# Substituting an antibody's side chains against a (2Fe-2S) ferredoxin domain

A helical phenylalanine, just beyond a pair of serines, marked the binding site on the target, a (2Fe-2S) ferredoxin domain-containing protein from Eubacteriales. The binder was an antibody Fv. Read every structure and binding effect here as a computed prediction, not a measurement.

Target: MEISVCVGSSCFLRGAPQVLEALQREIASHRLEQKVILKGSFCLNSCTRGVTVVLDQQVFTGVLPEAVPELFLSHVLAKLALQ

Starting design: VH: EVQLVQSGAEVKKPGASVKVSCKASGYTFTDHPMYWVRQAPGQGLEWIGEIDPEDGETNFNEKFKSRATLTVDTSTSTAYLELSSLRSEDTAVYYCARGKTLEYWGQGTLVTVSS VL: DIQMTQSPSSLSASVGDRVTITCKASQNIGKYLAWFQQKPGKAPKGLIYSAWLLMSGVPSRFSGSGSGTDFTLTISSLQPEDFATYYCQQFYSDPLTFGQGTKVEIK

Modelled complex:
Amino acid sequence: MEISVCVGSSCFLRGAPQVLEALQREIASHRLEQKVILKGSFCLNSCTRGVTVVLDQQVFTGVLPEAVPELFLSHVLAKLALQ
Amino acid sequence: EVQLVQSGAEVKKPGASVKVSCKASGYTFTDHPMYWVRQAPGQGLEWIGEIDPEDGETNFNEKFKSRATLTVDTSTSTAYLELSSLRSEDTAVYYCARGKTLEYWGQGTLVTVSS
Amino acid sequence: DIQMTQSPSSLSASVGDRVTITCKASQNIGKYLAWFQQKPGKAPKGLIYSAWLLMSGVPSRFSGSGSGTDFTLTISSLQPEDFATYYCQQFYSDPLTFGQGTKVEIK
Repeated sequence: MEISVCVGSSCFLRGAPQVLEALQREIASHRLEQKVILKGSFCLNSCTRGVTVVLDQQVFTGVLPEAVPELFLSHVLAKLALQ
Repeated sequence: EVQLVQSGAEVKKPGASVKVSCKASGYTFTDHPMYWVRQAPGQGLEWIGEIDPEDGETNFNEKFKSRATLTVDTSTSTAYLELSSLRSEDTAVYYCARGKTLEYWGQGTLVTVSS
Repeated sequence: DIQMTQSPSSLSASVGDRVTITCKASQNIGKYLAWFQQKPGKAPKGLIYSAWLLMSGVPSRFSGSGSGTDFTLTISSLQPEDFATYYCQQFYSDPLTFGQGTKVEIK
């Protein structure tokens, strides 16, 4: 599974480094380093209220660091459980 | 598609000024600061300064502050760099780039300063 | 101002070699570091952001590591298209500053 995080300057101002750290912690705590890959990208004009994250081809805008654990559970762990 | 299209090459004499344009498209121009970077032939990259198109606020590398002027025209989505009192050491390719992370780059503008 | 010091300034390597380039910041910049690739006559291209995050479309042979003051770019198996100059850039504080570059030549 590939997760893309926007690293354009607007997303950096809105917390991309903190979102990246939160995603790394979720991957490590679930021991998914071999199944989940983080990549960088630049937004398609969607990062005005937070960070844009693409989880398995689904786009999420306005992602804040504190929302990552729930997003990971519902869209990463649930998806991997179906495989 | 985000594009930054710069004006063509310039040849100048020492003491003159040059004005390089950078026309932006594919995004809301006023939402992203524009950065200017130069590269002398065979040399590394050097930051000149930045401008916020929303309010015209600028920030400069102290090396250029006395000679560089950054402006924008929001009606044409165009950023401009003007460098005055040119010297031969100002011979370089001048780039515009969007945002602090330099996420999109113009094609570069060669400015040659020769006697 | 934050000074960025790259080493080596240049290197020659064969296709398939592991190449390592280092970048040192004059003060702690956390992970606010990017790596750029520049080919002759072209604008720089971002490879790695936040010290370690590989950009989409960049081959997996590229990797980055480090935090604070010491950073590394690694090419695990050098390819002919990797002939370029590589720059680190800090974006922790103004003025933005770059390393002086590392020219990679393929034997």

Numbering runs sequentially along each chain. H: and L: mark the antibody's heavy and light chains, and unprefixed residues belong to the target.

Initially, CDR-H3 hydrogen-bonded to Val7 and Ser9, CDR-L2 lay along the strand from Leu38 to Ser41, and both chains touched the phenylalanine, Phe12. Each step modified the working design, the best so far, and its substitutions were kept only if predicted binding improved.

## Step 1: H:E103W and L:S50N

Once H:E103W and L:S50N were in the sequence, predicted affinity was far lower. H:Glu103 had hydrogen-bonded to Ser9's backbone and side chain while touching Gly8 and Phe42; L:Ser50 had only grazed Phe12 and Leu20. The variant had no reliable pose, plausibly because tryptophan cannot accept hydrogen bonds as a carboxylate does.

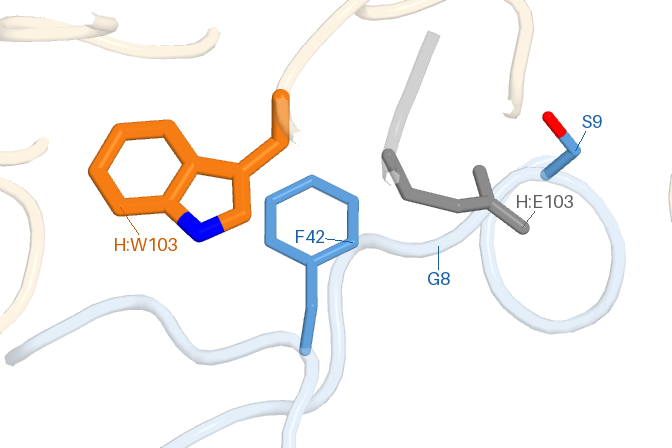
H:E103W is shown near Gly8, Ser9 and Phe42, with the old side chain gray, the new one orange and target residues blue. Throughout, dashed lines are the polar contacts of just the one model drawn; the text counts only contacts that most of the models share.

## Step 2: H:E103L and L:M55T

H:E103L with L:M55T was likely a major setback, and the binding geometry became uncertain. Leucine offered Ser9 no polar partner, and threonine was probably too short to replace L:Met55 against Val7, Gly40, Ser41 and Phe42.

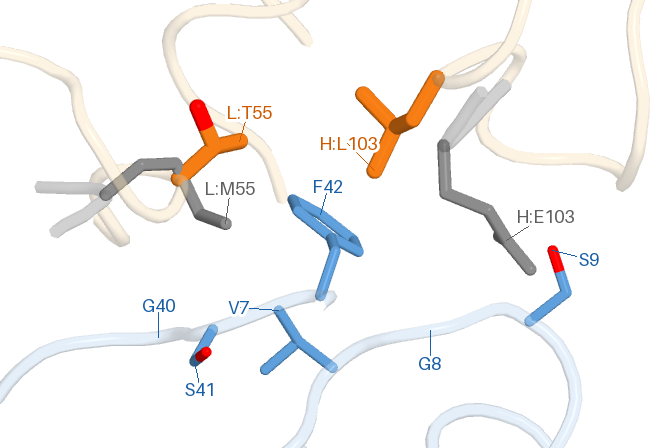
L:M55T and H:E103L appear with Val7, Ser9, Gly40 and Phe42.

## Step 3: H:G99Q and H:T101Y

Think of H:G99Q with H:T101Y as a steep downgrade to predicted binding. H:Gly99 had skimmed Ser9, while H:Thr101 hydrogen-bonded to the Val7 and Ser9 backbone and touched Phe12. No convincing complex emerged, perhaps because larger side chains prevented that close approach.

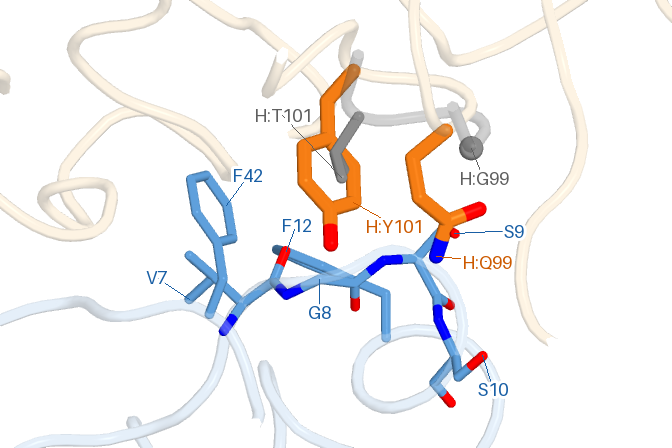
H:T101Y and H:G99Q are overlaid on the earlier pose near Val7, Ser9 and Phe12.

## Step 4: H:H32Q and H:E103W

With H:H32Q and H:E103W in place, computed affinity fell sharply, and the antibody could not be reliably placed. H:His32 had hydrogen-bonded to Ser10, so this pair altered the partners of both target serines at once.

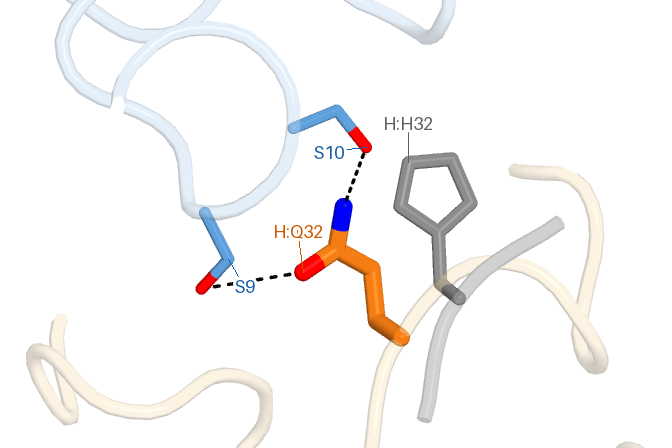
H:H32Q is drawn beside Ser9 and Ser10.

## Step 5: H:H32S and H:T101W

H:H32S with H:T101W was likely a setback, with no dependable pose. Serine may have fallen short of Ser10, and tryptophan put a bulky ring where threonine had hydrogen-bonded to the target backbone.

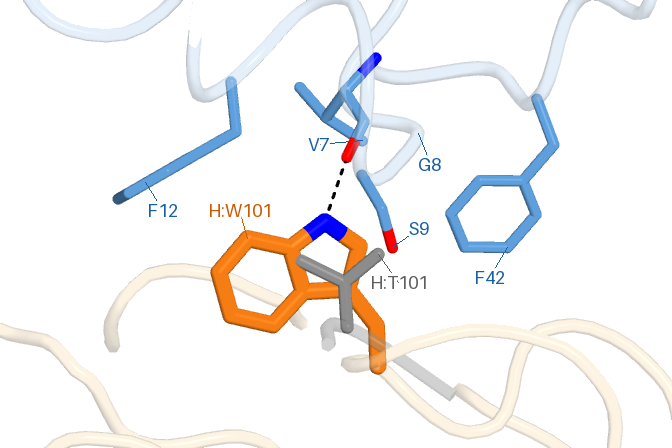
H:T101W appears with Val7, Ser9 and Phe12.

## Step 6: L:Y49E and L:W52H

L:Y49E with L:W52H amounted to a severe predicted downgrade. Framework residue L:Tyr49 had covered Val7 and Phe42, and L:Trp52 had rested against Leu20, Gln24 and Leu38. The new arrangement was unresolved, but burying a charge against nonpolar side chains is usually costly.

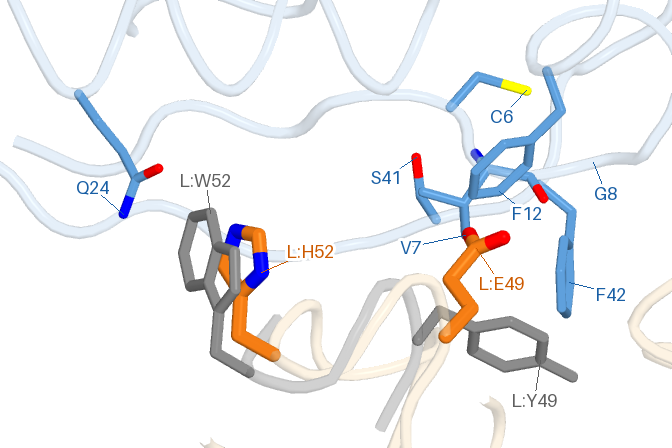
L:Y49E and L:W52H are superimposed on the earlier pose near Val7, Gln24 and Phe42.

## Step 7: H:E103R and L:L54M

Once H:E103R and L:L54M went in, expected affinity was much lower, and no trustworthy pose remained. Arginine brought hydrogen-bond donors where Ser9 had met an acceptor. L:Leu54 had touched Lys39 and paired with Gly40 through its backbone, a bond methionine could in principle preserve.

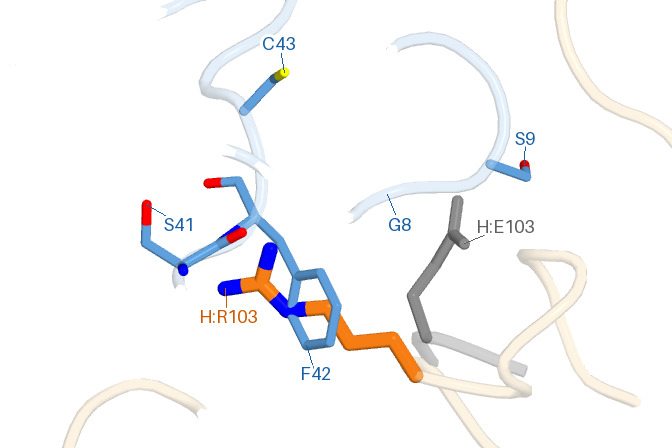
H:E103R is laid onto the earlier pose beside Gly8, Ser9 and Phe42.

## Step 8: H:G99Y and H:E103Y

H:G99Y with H:E103Y was likely a large setback. The variant's placement was uncertain, but two aromatic rings may have crowded Ser9 just as it lost its carboxylate partner.

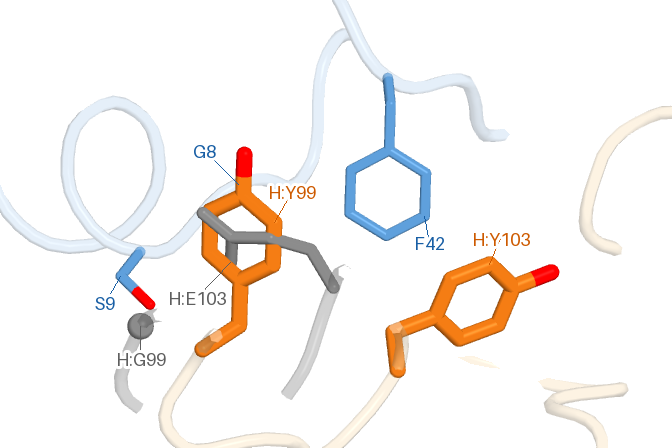
H:E103Y and H:G99Y appear near Gly8, Ser9 and Phe42.

## Step 9: L:L53S and L:L54S

Think of L:L53S with L:L54S as a heavy downgrade to modelled binding. L:Leu53 had nestled against Leu20, Leu38, Lys39 and Gly40. No credible pose survived, suggesting that backbone pairing along this strand needed nonpolar support that serines could not give.

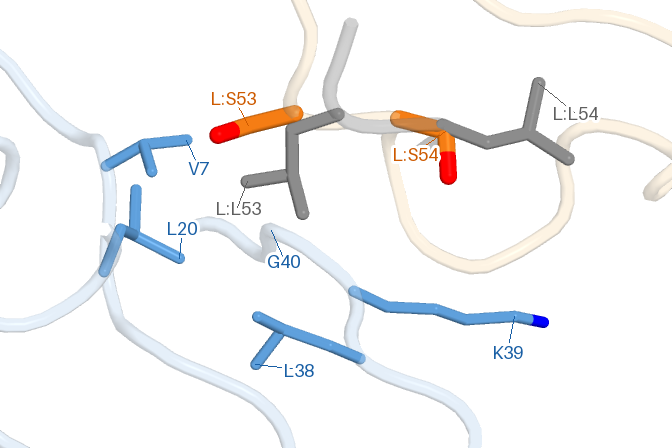
L:L53S and L:L54S are shown with Leu20, Leu38, Lys39 and Gly40.

## Step 10: H:E103W and L:W52V

With H:E103W and L:W52V installed, predicted affinity dropped steeply and the pose was again doubtful. Valine offered Leu20 and Leu38 less surface, but the lost carboxylate at Ser9 was the stronger suspect, since every pair removing it had fared badly.

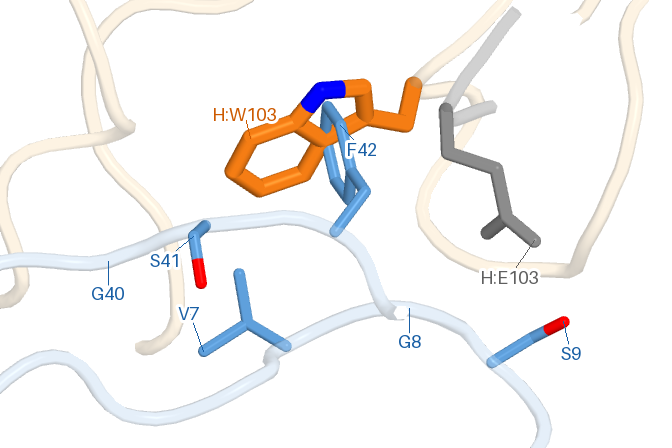
H:E103W is overlaid on the earlier pose near Gly8, Ser9 and Phe42.

## Step 11: H:Y27V and L:L54V

H:Y27V with L:L54V was likely a wash, so neither was kept. H:Val27 brushed Asn45 as tyrosine had, and H:His32 gained contact with Ser9. L:Val54 lost the packing against Lys39 but held the backbone bond to Gly40, suggesting that its main chain mattered most.

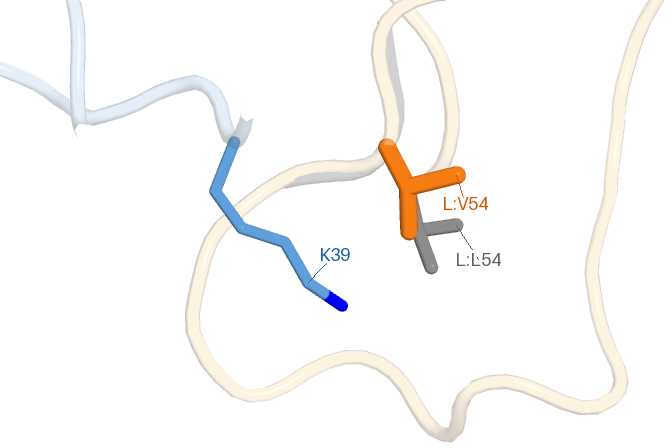
L:L54V is drawn beside Lys39.

## Step 12: H:T101M and L:M55H

H:T101M with L:M55H counted as a sharp predicted downgrade, with no well-defined complex. Methionine lacked threonine's hydroxyl for the target backbone, while the more polar, rigid histidine probably fitted poorly against Val7 and Phe42.

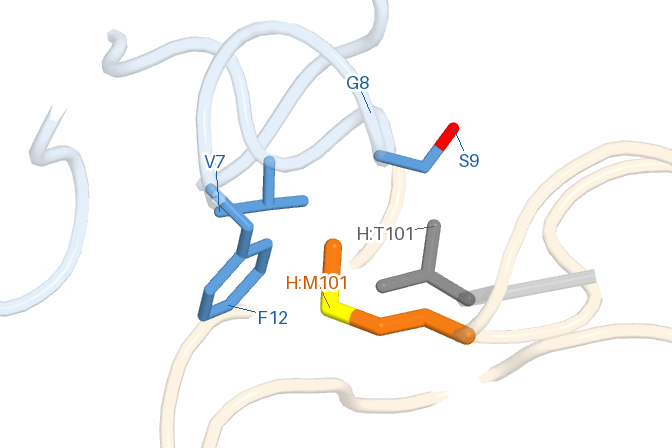
H:T101M is placed on the earlier pose near Val7, Ser9 and Phe12.

## Step 13: L:S50L and L:F91M

Once L:S50L and L:F91M were in the sequence, predicted affinity was higher, and both entered the working design. Where serine had hardly reached the target, L:Leu50 packed against Phe12 and Pro17, while L:Met91 maintained contact with Phe12. Fuller coverage of this nonpolar patch probably helped, although neither substitution was tested alone.

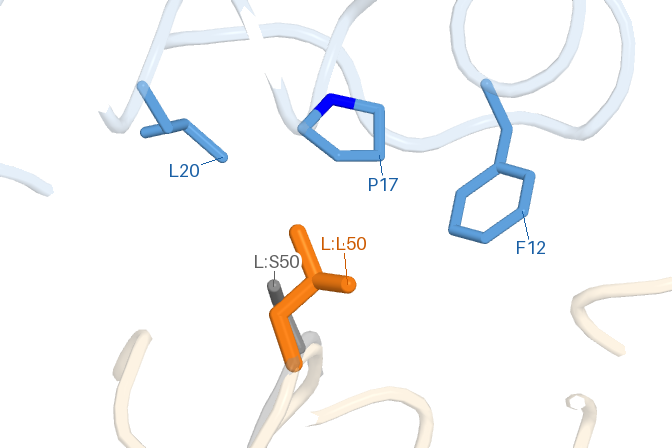
L:S50L appears with Phe12, Pro17 and Leu20.

## Step 14: H:G99Q and H:Y104M

H:G99Q with H:Y104M was likely a setback. H:Gln99 gained a hydrogen bond to Ser9, but H:Met104 lost tyrosine's contact with Phe42, and H:Thr101 let go of Val7, Ser9 and Phe12. The new bond apparently could not repay those losses.

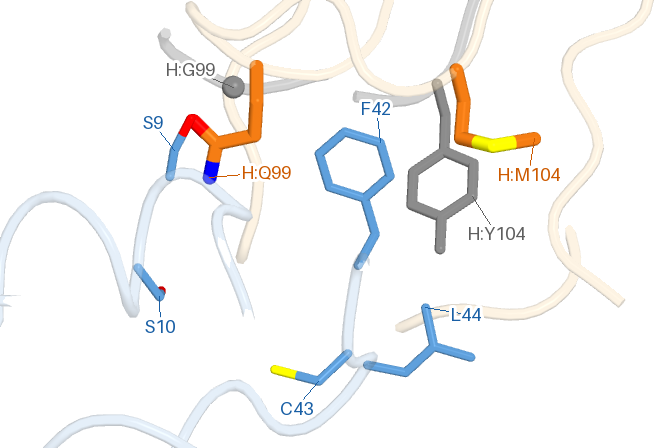
H:G99Q and H:Y104M are shown near Ser9, Ser10 and Phe42.

## Step 15: H:Y27R and L:K31Q

Think of H:Y27R with L:K31Q as an upgrade to predicted binding; both were carried forward. Neither new residue touched the target steadily, so direct contacts did not explain the gain. Elsewhere, H:His32 settled against Ser9 and Ser10, and H:Lys100's backbone bonded to Ser9, while H:Tyr104 left Phe42 and L:Ser56 lost its bond to Gly40.

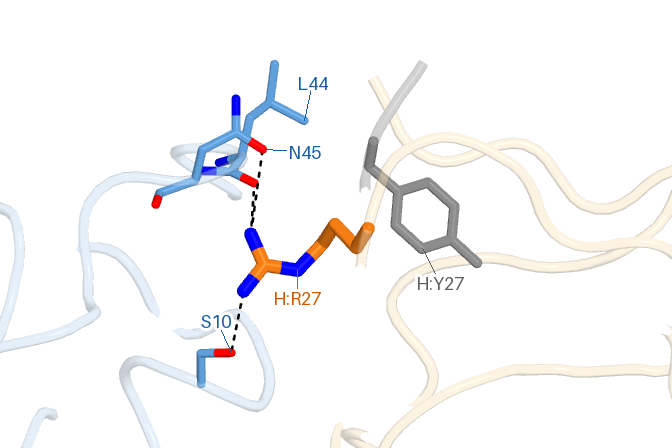
H:Y27R is drawn with Ser10, Leu44 and Asn45.

## Step 16: L:L54E and L:Y92S

With L:L54E and L:Y92S added, computed affinity was about the same, and neither was retained. L:Glu54 kept the Gly40 backbone bond and formed a salt bridge with Lys39; L:Ser92, like the tyrosine, made no lasting contact. The bridge may have only offset the cost of taking its charges out of water.

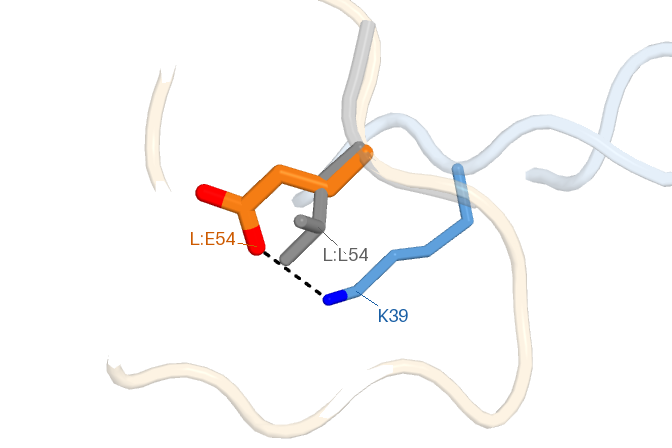
L:L54E appears beside Lys39.

## Step 17: H:E103D and L:P95S

H:E103D with L:P95S was likely a setback. Aspartate preserved the hydrogen bonds to Ser9 but no longer packed against it, and L:Ser56 regained its Gly40 bond. Shorter reach may have hurt, or replacing L:Pro95, which had no steady target contact, may have loosened CDR-L3.

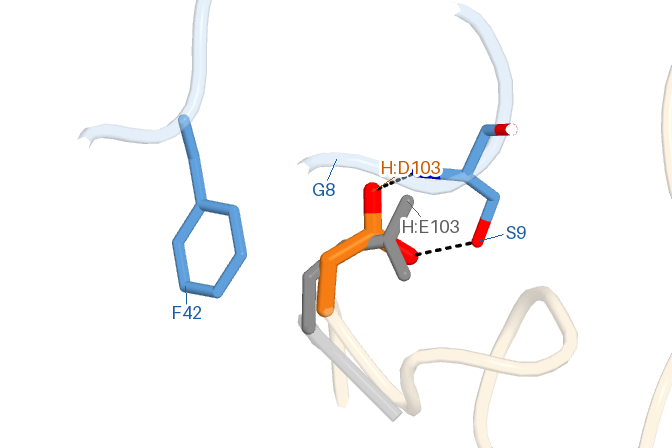
H:E103D is shown with Gly8, Ser9 and Phe42.

## Step 18: H:P33E and L:W52I

H:P33E with L:W52I came out as a predicted upgrade and joined the working design. Like the proline, H:Glu33 made no persistent contact. L:Ile52 kept Leu20 but gave up Gln24 and Leu38, while L:Leu50 reached Leu20 and L:Tyr32 hydrogen-bonded to Gln18. Removing the large ring may have let these neighbours approach the helix.

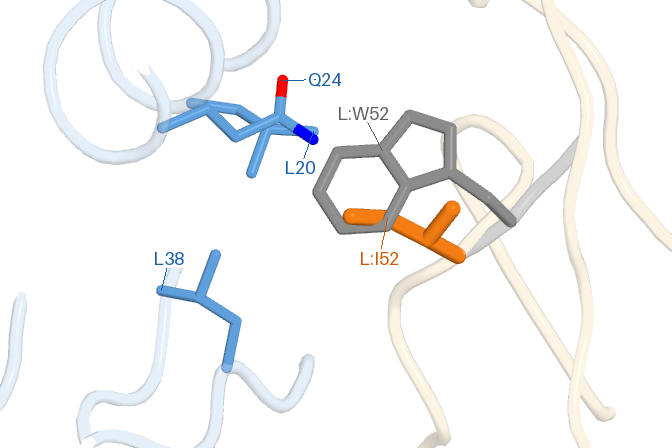
L:W52I appears with Leu20, Gln24 and Leu38.

## The final design

The best design carried H:Y27R, H:P33E, L:K31Q, L:S50L, L:W52I and L:F91M, and was predicted to bind far better than the start. In its confidently modelled interface, H:Arg27 now hydrogen-bonded to the Leu44 backbone, L:Gln31 to Gln24, and L:Ser56 again to Gly40.

Final design: VH: EVQLVQSGAEVKKPGASVKVSCKASGRTFTDHEMYWVRQAPGQGLEWIGEIDPEDGETNFNEKFKSRATLTVDTSTSTAYLELSSLRSEDTAVYYCARGKTLEYWGQGTLVTVSS VL: DIQMTQSPSSLSASVGDRVTITCKASQNIGQYLAWFQQKPGKAPKGLIYLAILLMSGVPSRFSGSGSGTDFTLTISSLQPEDFATYYCQQMYSDPLTFGQGTKVEIK

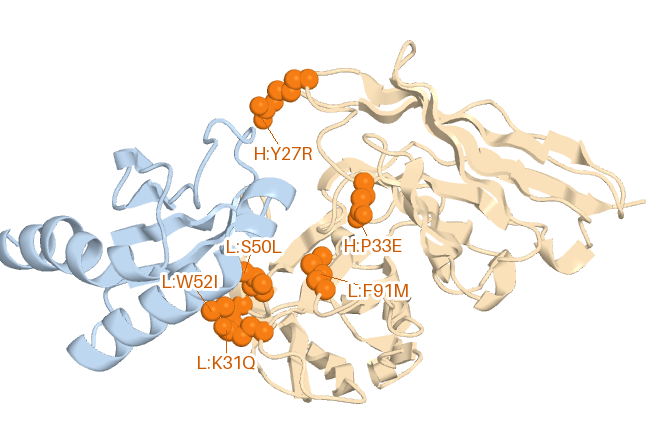
The whole final complex shows the target in pale blue, the binder in pale orange and the substituted side chains as orange spheres.

## What this target wants from a binder

The predictions favored a close polar fit around Ser9 and Ser10: glutamate at H:103, a small hydroxyl-bearing threonine at H:101, histidine at H:32 and glycine at H:99. They also favored nonpolar cover, with L:Tyr49 and L:Met55 over Val7 and Phe42, and medium-sized hydrophobic side chains at L:50, L:52, L:53 and L:91 across Phe12, Pro17, Leu20 and Leu38. Position L:54 paired with Gly40 through its backbone and tolerated valine or glutamate.

Because substitutions came in pairs, these preferences remained inferences. The predictions argued against removing the H:103 carboxylate, adding bulk at H:99 or H:101, and making L:49, L:53 or L:55 more polar.